Researcher: The target is a Tox-REase-3 domain-containing protein from Actinomycetes, possibly just one domain of it: MKFGNDPSGREFDVVSDEFIGQVKPGGQQLGSAFRNQGKESFEAARATGRKVYYHFDGEPGPGVIDKLYEYSARYGVDVVIDTTPF

The starting nanobody, numbered sequentially along its chain, is: QVQLVESGGGLVQAGGSLRLSCTASGRTSSIDTMAWFRQAPGKERDRVSAIALPNGNTWYHDSVKGRFTISRDNAKNTVYLQMNSLKPEDTAVYYCAAEGDDDDPTGDDYDYWGQGTQVTVSS

Predicted complex (target, then binder):
């Protein structure tokens, strides 16, 4: 079920001077929608001198955190990851 | 299409070294990242290392940091995985993978995959 991850008119959940941020459910899987949004977030952060921030409402699925660190290296952009349930 | 061919696998004693190679052919100009994965019997395929081809930035899984080094030769469309201080836990089939430009319509993490090469580390 795709839910809460496709709000009309929103590309990023949090935008501040320091961060491009995303909020995700627990159990988030490493699918194409997640990967494409990740690339967009890291590219936007690189272009604007920001970092990327992810908050998961509990541990995401396999490979998700590793993929975010892989993007961090690829784009040269720091990532902060928080998996504490809301 | 892109084809990936791995080589360099084999049998080695613990503490030894191996160097894997992966050569890409076909429409290689759009590849921006290449990676190594591994899969041990009965386990899920795990990420090992990746390299971004335009800038050379690398990523390593914690289990291999300090022992494995990924590198590239862009003129040859080839990446290498230098594996040092090998342990029996490193025994697996190693797969080369490549990701091209955006538009990832599948569920797969990487767009292209090689056939795999067996690495066996004996104690």
């Amino acid at each position: 079920m795709k839910f809460g991850n496709d709000p009309s008119g929103r590309e990023f959940d949090v935008v501040s001077d320091e961060f491009i941020g995303q909020v995700k459910p627990g159990g988030q899987q490493l699918g194409s929608a997640f990967r494409n949004q990740g690339k967009e977030s890291f590219e936007a952060a690189r272009a604007t001198g920001r970092k990327v921030y992810y908050h998961f409402d509990g541990e995401p699925g396999p490979g998700v955190i590793d993929k975010l660190y892989e993007y961090s290296a690829r784009y040269g952009v720091d990532v902060v990851i928080d998996t504490t349930p809301f | 299409q892109v084809q990936l061919v791995e080589s360099g696998g084999g049998l080695v004693q613990a503490g030894g070294s191996l160097r894997l190679s992966c050569t890409a052919s076909g429409r290689t100009s759009s590849i921006d990242t290449m990676a190594w994965f591994r899969q041990a019997p009965g386990k899920e395929r795990d990420r090992v290392s990746a390299i971004a081809l335009p800038n050379g930035n690398t990523w390593y899984h914690d289990s291999v940091k300090g022992r494995f080094t990924i590198s590239r030769d862009n003129a040859k469309n080839t990446v290498y995985l230098q594996m040092n201080s090998l342990k029996p836990e490193d025994t697996a089939v190693y797969y080369c993978a490549a990701e091209g430009d955006d538009d990832d319509p599948t569920g797969d993490d990487y767009d292209y995959w090689g056939q795999g090469t067996q690495v066996t580390v004996s104690s």

Modeller: All structures and outcomes here are unverified predictions from a structural model, not measurements.

Researcher: What does D102->N/T106->L/D109->E/Y110->N do in the binder's CDR3? D102 and T106 graze target K39 and S32, D109 forms a salt bridge with target K67, and Y110 hydrogen-bonds to target E70.

Modeller: It is predicted to destabilize the complex severely. No reliable pose emerges, and the four edits cannot be judged separately.

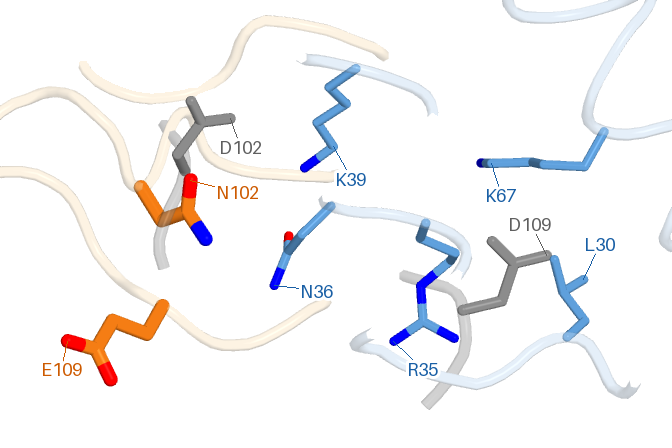
D109->E and D102->N overlaid on the starting pose near target R35, K39 and K67, with old side chains gray, new ones orange and target residues blue. Dashes in these pictures mark polar contacts in a single prediction; the text counts only contacts that most of the models share.

Researcher: And Y110->I alone, replacing the ring that rests on target E70?

Modeller: The prediction is a less stable complex. Isoleucine only brushes target R35, the pose shifts, and binder D109 loses its salt bridge. Tyrosine's ring and hydroxyl probably help hold the loop in place.

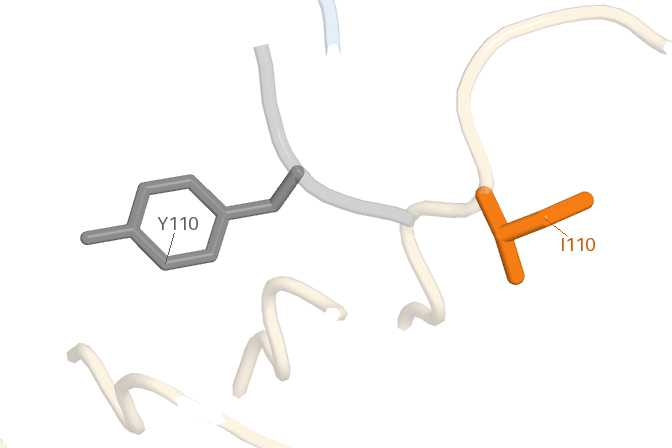
Y110->I, with no target residue close enough to draw.

Researcher: What about N57->D/D109->Y? N57, in CDR2, hydrogen-bonds to the backbone of target A73, while D109 pairs with target K67.

Modeller: A large destabilization is predicted, with no dependable pose. Either edit could matter: aspartate cannot donate a hydrogen bond as asparagine does, and tyrosine has no charge to offer lysine.

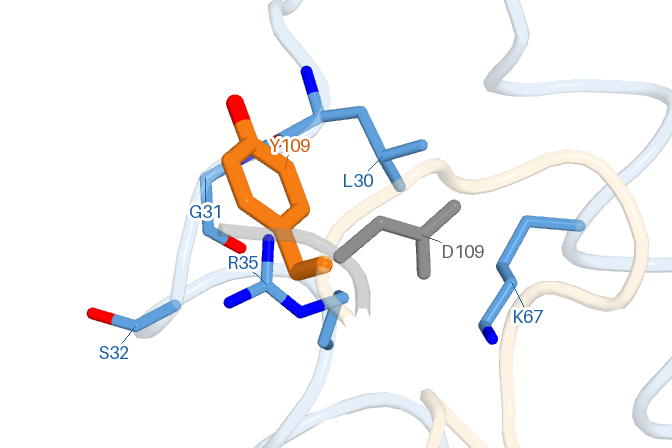
D109->Y overlaid on the starting pose near target L30, R35 and K67.

Researcher: In CDR2, A52 lies against target R74 and N57 against target A73. How does A52->F/N57->L fare?

Modeller: It is predicted to destabilize the complex greatly, leaving the placement uncertain. Crowding by phenylalanine or the loss of asparagine's amide could be responsible.

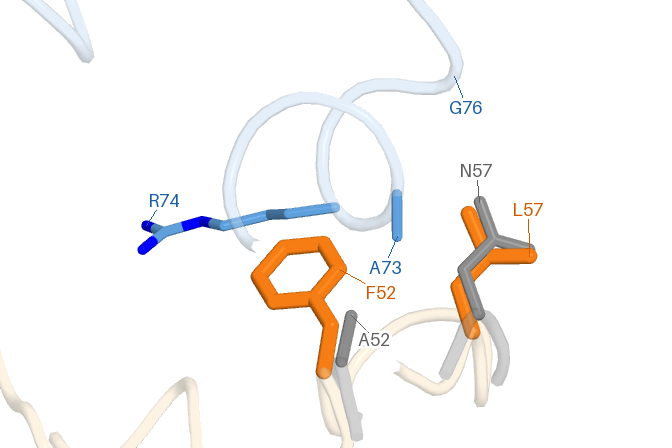
A52->F and N57->L near target A73, R74 and G76.

Researcher: Take D108->K/Y110->N. D108's backbone hydrogen-bonds to target R35, and Y110 contacts target E70.

Modeller: The complex is predicted to be far less stable, with no trustworthy pose. Lysine may be repelled by R35, while asparagine lacks tyrosine's reach.

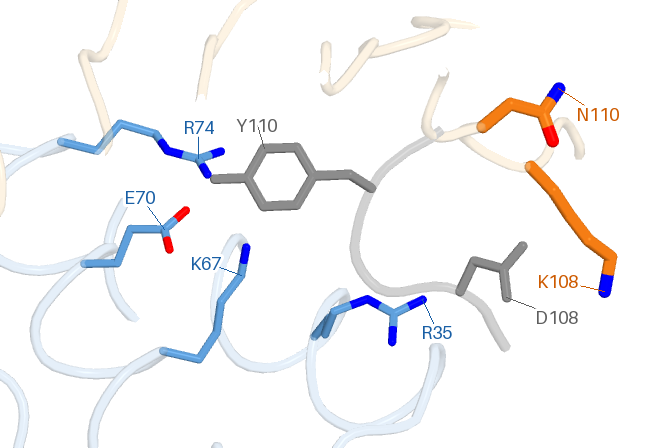
D108->K and Y110->N overlaid on the starting pose near target R35, E70 and R74.

Researcher: What of A50->N/N57->H/D108->T/D109->E? The old residues touch target E70, A73, R35 and K67, respectively.

Modeller: Together they are predicted to destabilize the complex. T108 and E109 keep the bonds to R35 and K67, but H57 loses the bond to A73. The pose shifts, and binder W59 leaves target D66, Y69 and E70, so the cost may lie in CDR2.

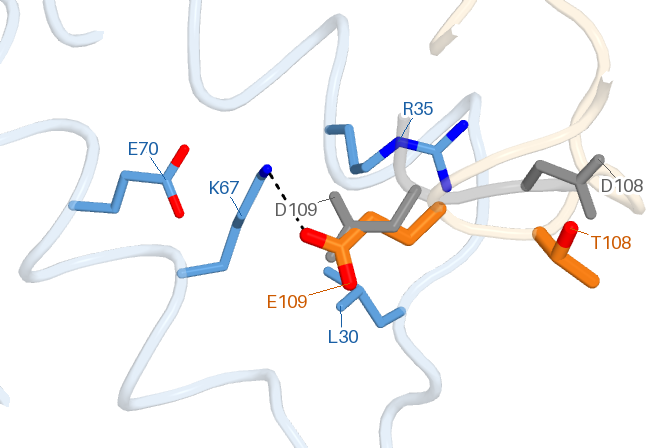
D108->T and D109->E near target L30, R35, K67 and E70.

Researcher: And P105->S/G107->D? P105 has no lasting target contact, and G107 only skims target R35.

Modeller: This pair is predicted to stabilize the complex, and it becomes the running best. D107 hydrogen-bonds to R35 through its backbone and S105 brushes target S32, although binder D32 loses its salt bridge with target R74. The loop may sit better against R35, but neither edit is isolated.

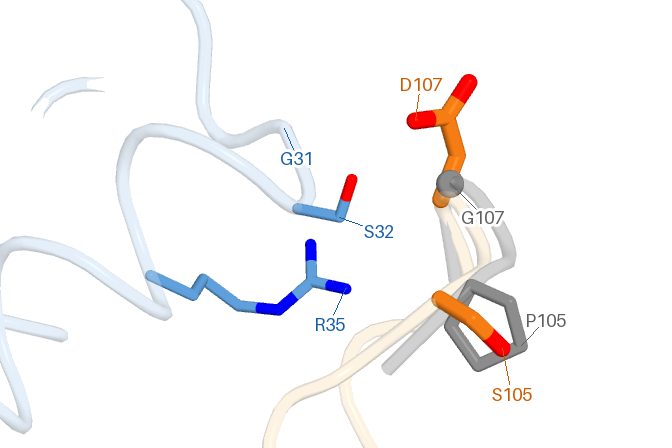
P105->S and G107->D near target G31, S32 and R35.

Researcher: In that design, D103 leans on target N36, close to the like charge of target E40. What does D103->P do?

Modeller: Predicted stability is about the same, so the edit is not kept. Proline barely reaches N36, and the lost packing may offset any relief from repulsion.

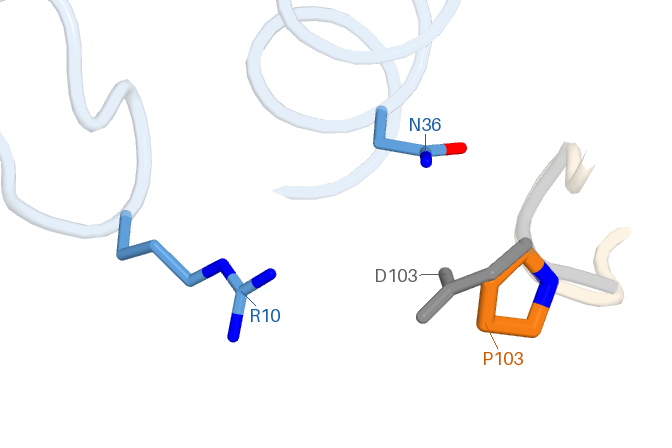
D103->P near target R10 and N36.

Researcher: What about N57->L by itself, where the amide bonds to target A73's backbone?

Modeller: It is predicted to destabilize the complex sharply. Leucine still touches A73 but cannot make that hydrogen bond, and binder E99 loses its salt bridge with target K39. This site seems to need the amide, since packing does not compensate.

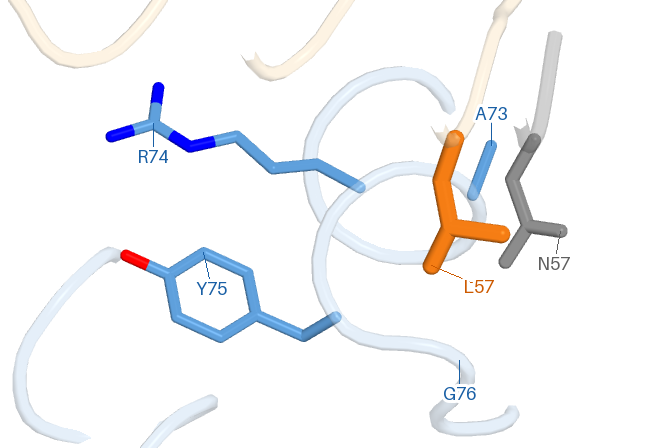
N57->L near target A73, R74, Y75 and G76.

Researcher: T106 hydrogen-bonds to target R35 through its backbone. How does T106->P compare?

Modeller: It is predicted to leave stability essentially unchanged, and the running best stands. Proline keeps the bond, presumably because the carbonyl that accepts it is still there.

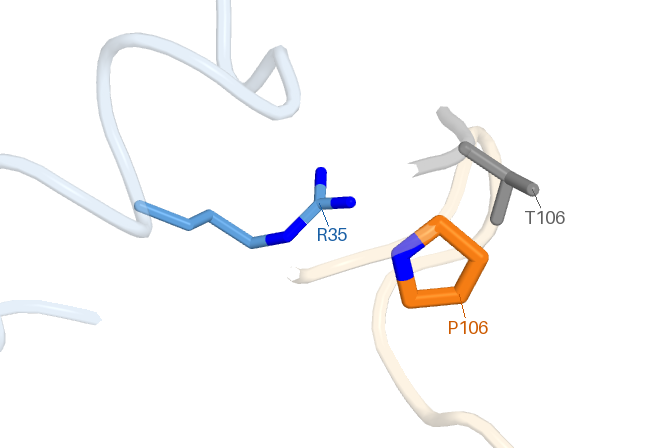
T106->P beside target R35.

Researcher: Consider T33->A/D101->K/D103->P/T106->P. T33, in CDR1, hydrogen-bonds to target R74, and D101 grazes target K39 and Y75. D103 and T106 contact target N36 and R35.

Modeller: The prediction is a more stable complex, so all four edits enter the running best. A33 still rests on R74, K101 hardly touches K39, and the proline backbones bond to N36 and R35. Binder E99 gains a salt bridge with R35, as binder D104 loses one, and a hydrogen bond to target Y71. Each proline is neutral alone, so the benefit may come from the other edits or the combination.

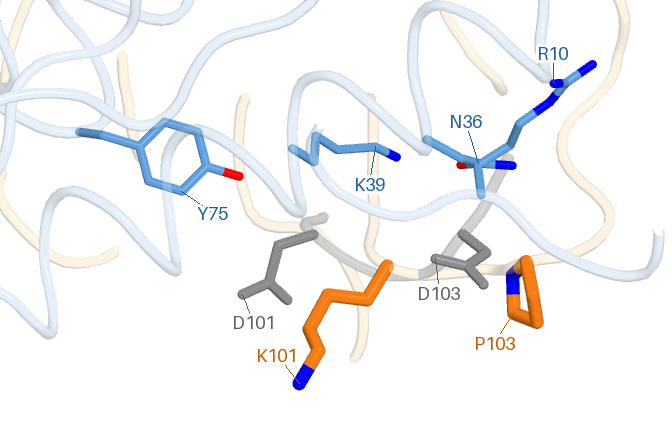
D103->P and D101->K near target N36, K39 and Y75.

Researcher: P103 now has a backbone bond to target N36. What happens with P103->Y?

Modeller: No appreciable change in stability is predicted, and proline stays. Tyrosine keeps the bond and lies across target N36, K39 and E40, yet the extra contact brings no evident benefit.

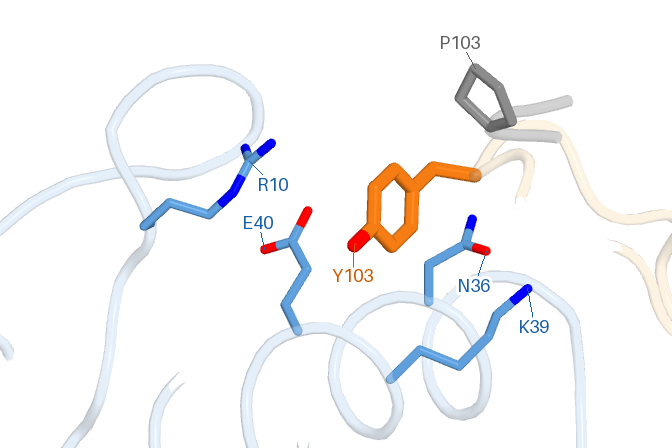
P103->Y near target N36, K39 and E40.

Researcher: And N57->D/P103->F/D108->Y/D111->E? N57 bonds to the backbones of target A73 and R74, and P103 to target N36. D108 and D111 hold target R35, by a backbone bond and a salt bridge.

Modeller: These are predicted to destabilize the complex heavily, and no convincing pose remains. Losing the amide at 57 is a plausible cause, though the other edits may contribute.

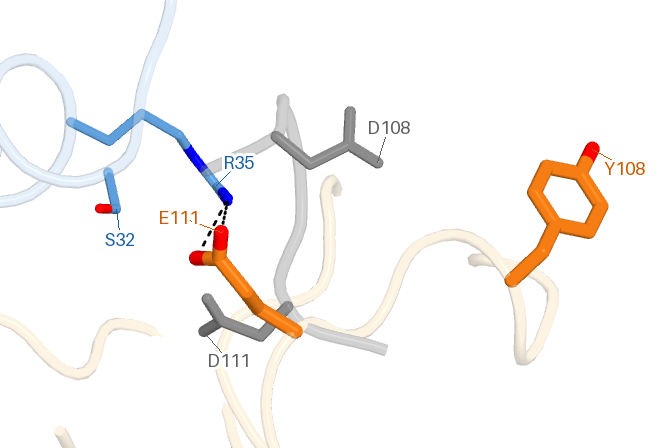
D108->Y and D111->E near target S32 and R35.

Researcher: What about W59->M/D107->Q? W59 sits against target E70, and D107 hydrogen-bonds to target S32's backbone.

Modeller: A much less stable complex is predicted. Methionine still meets E70, but glutamine loses the S32 bond, and binder R47 and A50 lose some contacts. The broad tryptophan ring may support those neighbours, although the two edits cannot be separated.

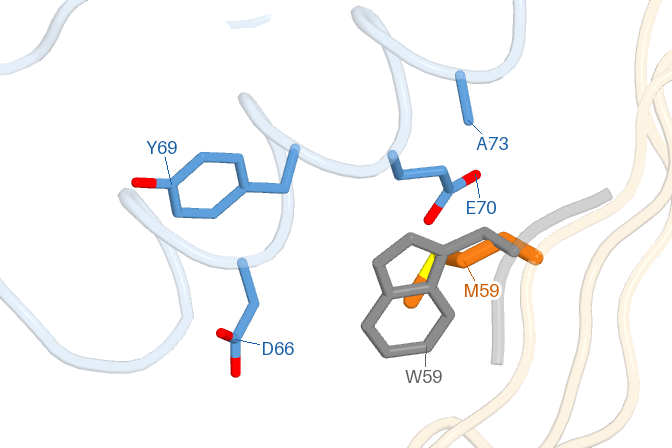
W59->M near target D66, Y69, E70 and A73.

Researcher: Take K101->L/S105->Y/P106->I/D108->E. K101 skims target K39, S105 lightly touches the target helix around S32, and the P106 and D108 backbones bond to target R35.

Modeller: This variant is predicted to destabilize the complex. Both R35 bonds survive, while L101 and Y105 make little or no contact. The contacts do not clearly explain the loss.

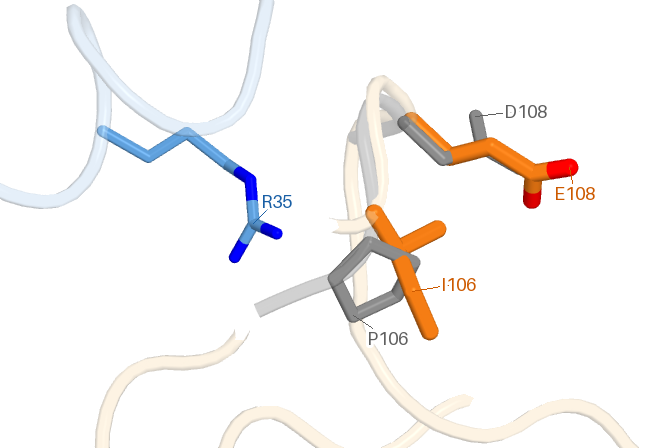
P106->I and D108->E beside target R35.

Researcher: What does D109->Y do alone? D109 touches target L30, bonds through its backbone to target R35 and K67, and pairs with K67's charge.

Modeller: It is predicted to destabilize the complex substantially. Tyrosine retains the backbone bonds and lies against target L30 and G63, but the salt bridge is gone. That suggests packing cannot replace the negative charge here.

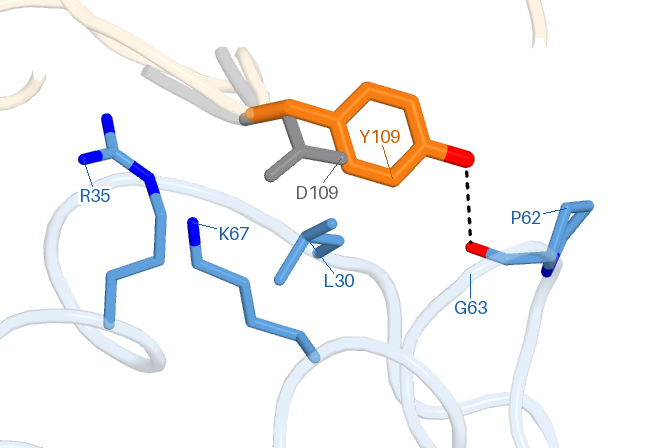
D109->Y near target L30, R35, G63 and K67.

Researcher: And P106->E/D107->N, where the old residues bond to target R35 and S32?

Modeller: Predicted stability holds roughly level, and neither edit is carried forward. Both bonds give way to glancing contacts, so they appear dispensable. This also points tentatively to W59 in the earlier W59->M/D107->Q variant.

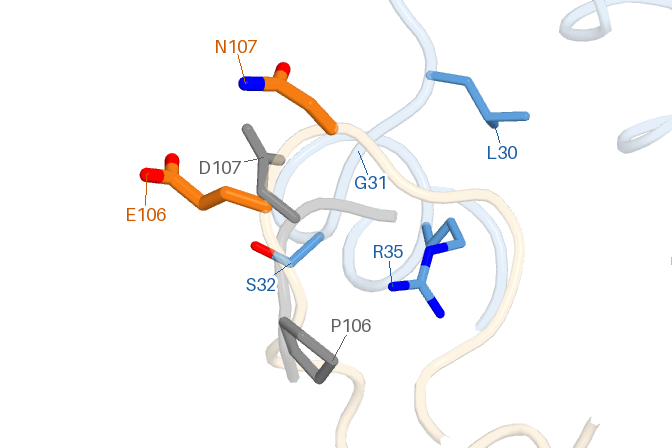
P106->E and D107->N near target G31, S32 and R35.

Researcher: E99 forms salt bridges with target R35, K39, K67 and R74, and Y110 hydrogen-bonds to target E70 and R74. How does E99->V/Y110->W fare?

Modeller: The pair is predicted to destabilize the complex drastically. The binder adopts a different pose, with valine grazing R74 and tryptophan resting on it. Removing both the acid from that basic cluster and tyrosine's hydroxyl probably dismantles the centre of the interface.

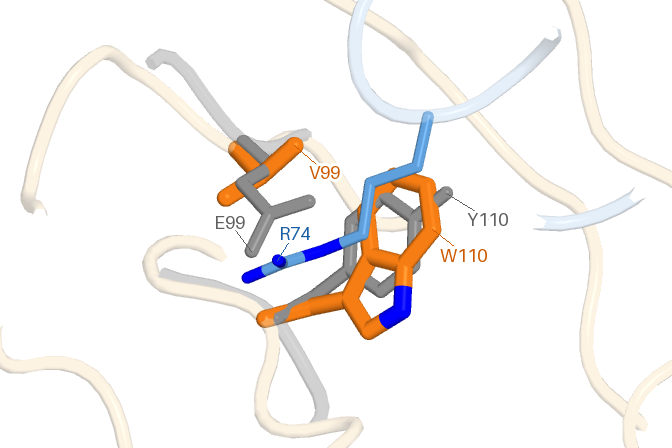
E99->V and Y110->W near target R74.

Researcher: G100 has a backbone hydrogen bond to target K39. What does G100->L do?

Modeller: It is predicted to stabilize the complex and joins the running best. Leucine scarcely touches K39, and binder Y110 loses its bond to target R74, so the contacts do not explain the gain. Replacing glycine might restrain the loop.

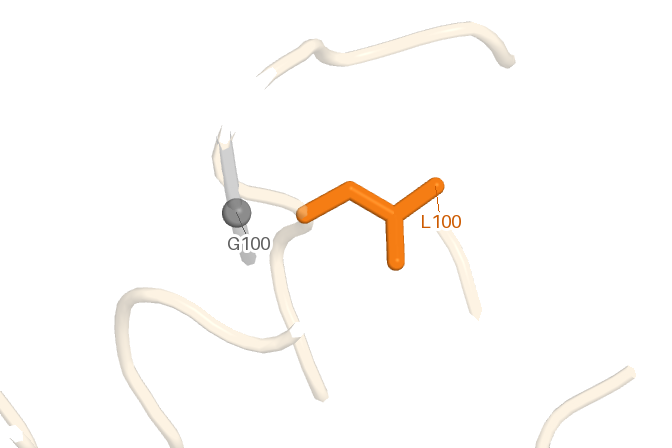
G100->L, with no target residue near enough to show.

Researcher: Which design is best overall?

Modeller: The one carrying T33->A/G100->L/D101->K/D103->P/P105->S/T106->P/G107->D. Its complex is predicted to be far more stable than the starting one, with a confidently modelled interface: QVQLVESGGGLVQAGGSLRLSCTASGRTSSIDAMAWFRQAPGKERDRVSAIALPNGNTWYHDSVKGRFTISRDNAKNTVYLQMNSLKPEDTAVYYCAAELKDPDSPDDDYDYWGQGTQVTVSS

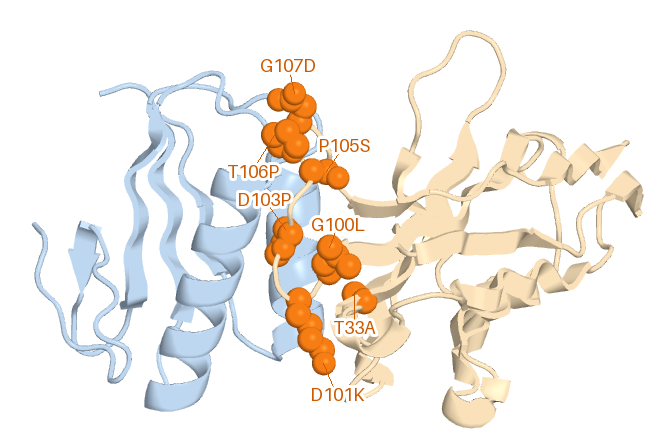
The whole final complex, with the target pale blue, the binder pale orange and side chains that differ from the start as orange spheres.

Researcher: So what does this target want from a binder?

Modeller: The predictions favor acids facing its basic residues: binder E99 among target R35, K67 and R74, and D109 at target K67, with D32 and D111 adding salt bridges. They favor asparagine at binder 57 for the backbone of target A73 and R74, and tyrosine at 110 for target E70. Binder R47 and probably W59 also help hold E70, and small residues at 50 and 52 seem safest.

Binder positions 100 to 107 offer the most room for change, with the modelled loop meeting target S32, R35 and N36 largely through its backbone. The main thing to avoid is trading the amide at 57, the acid at 109 or the tyrosine at 110 for hydrophobic bulk, since each such edit alone is predicted to destabilize the complex.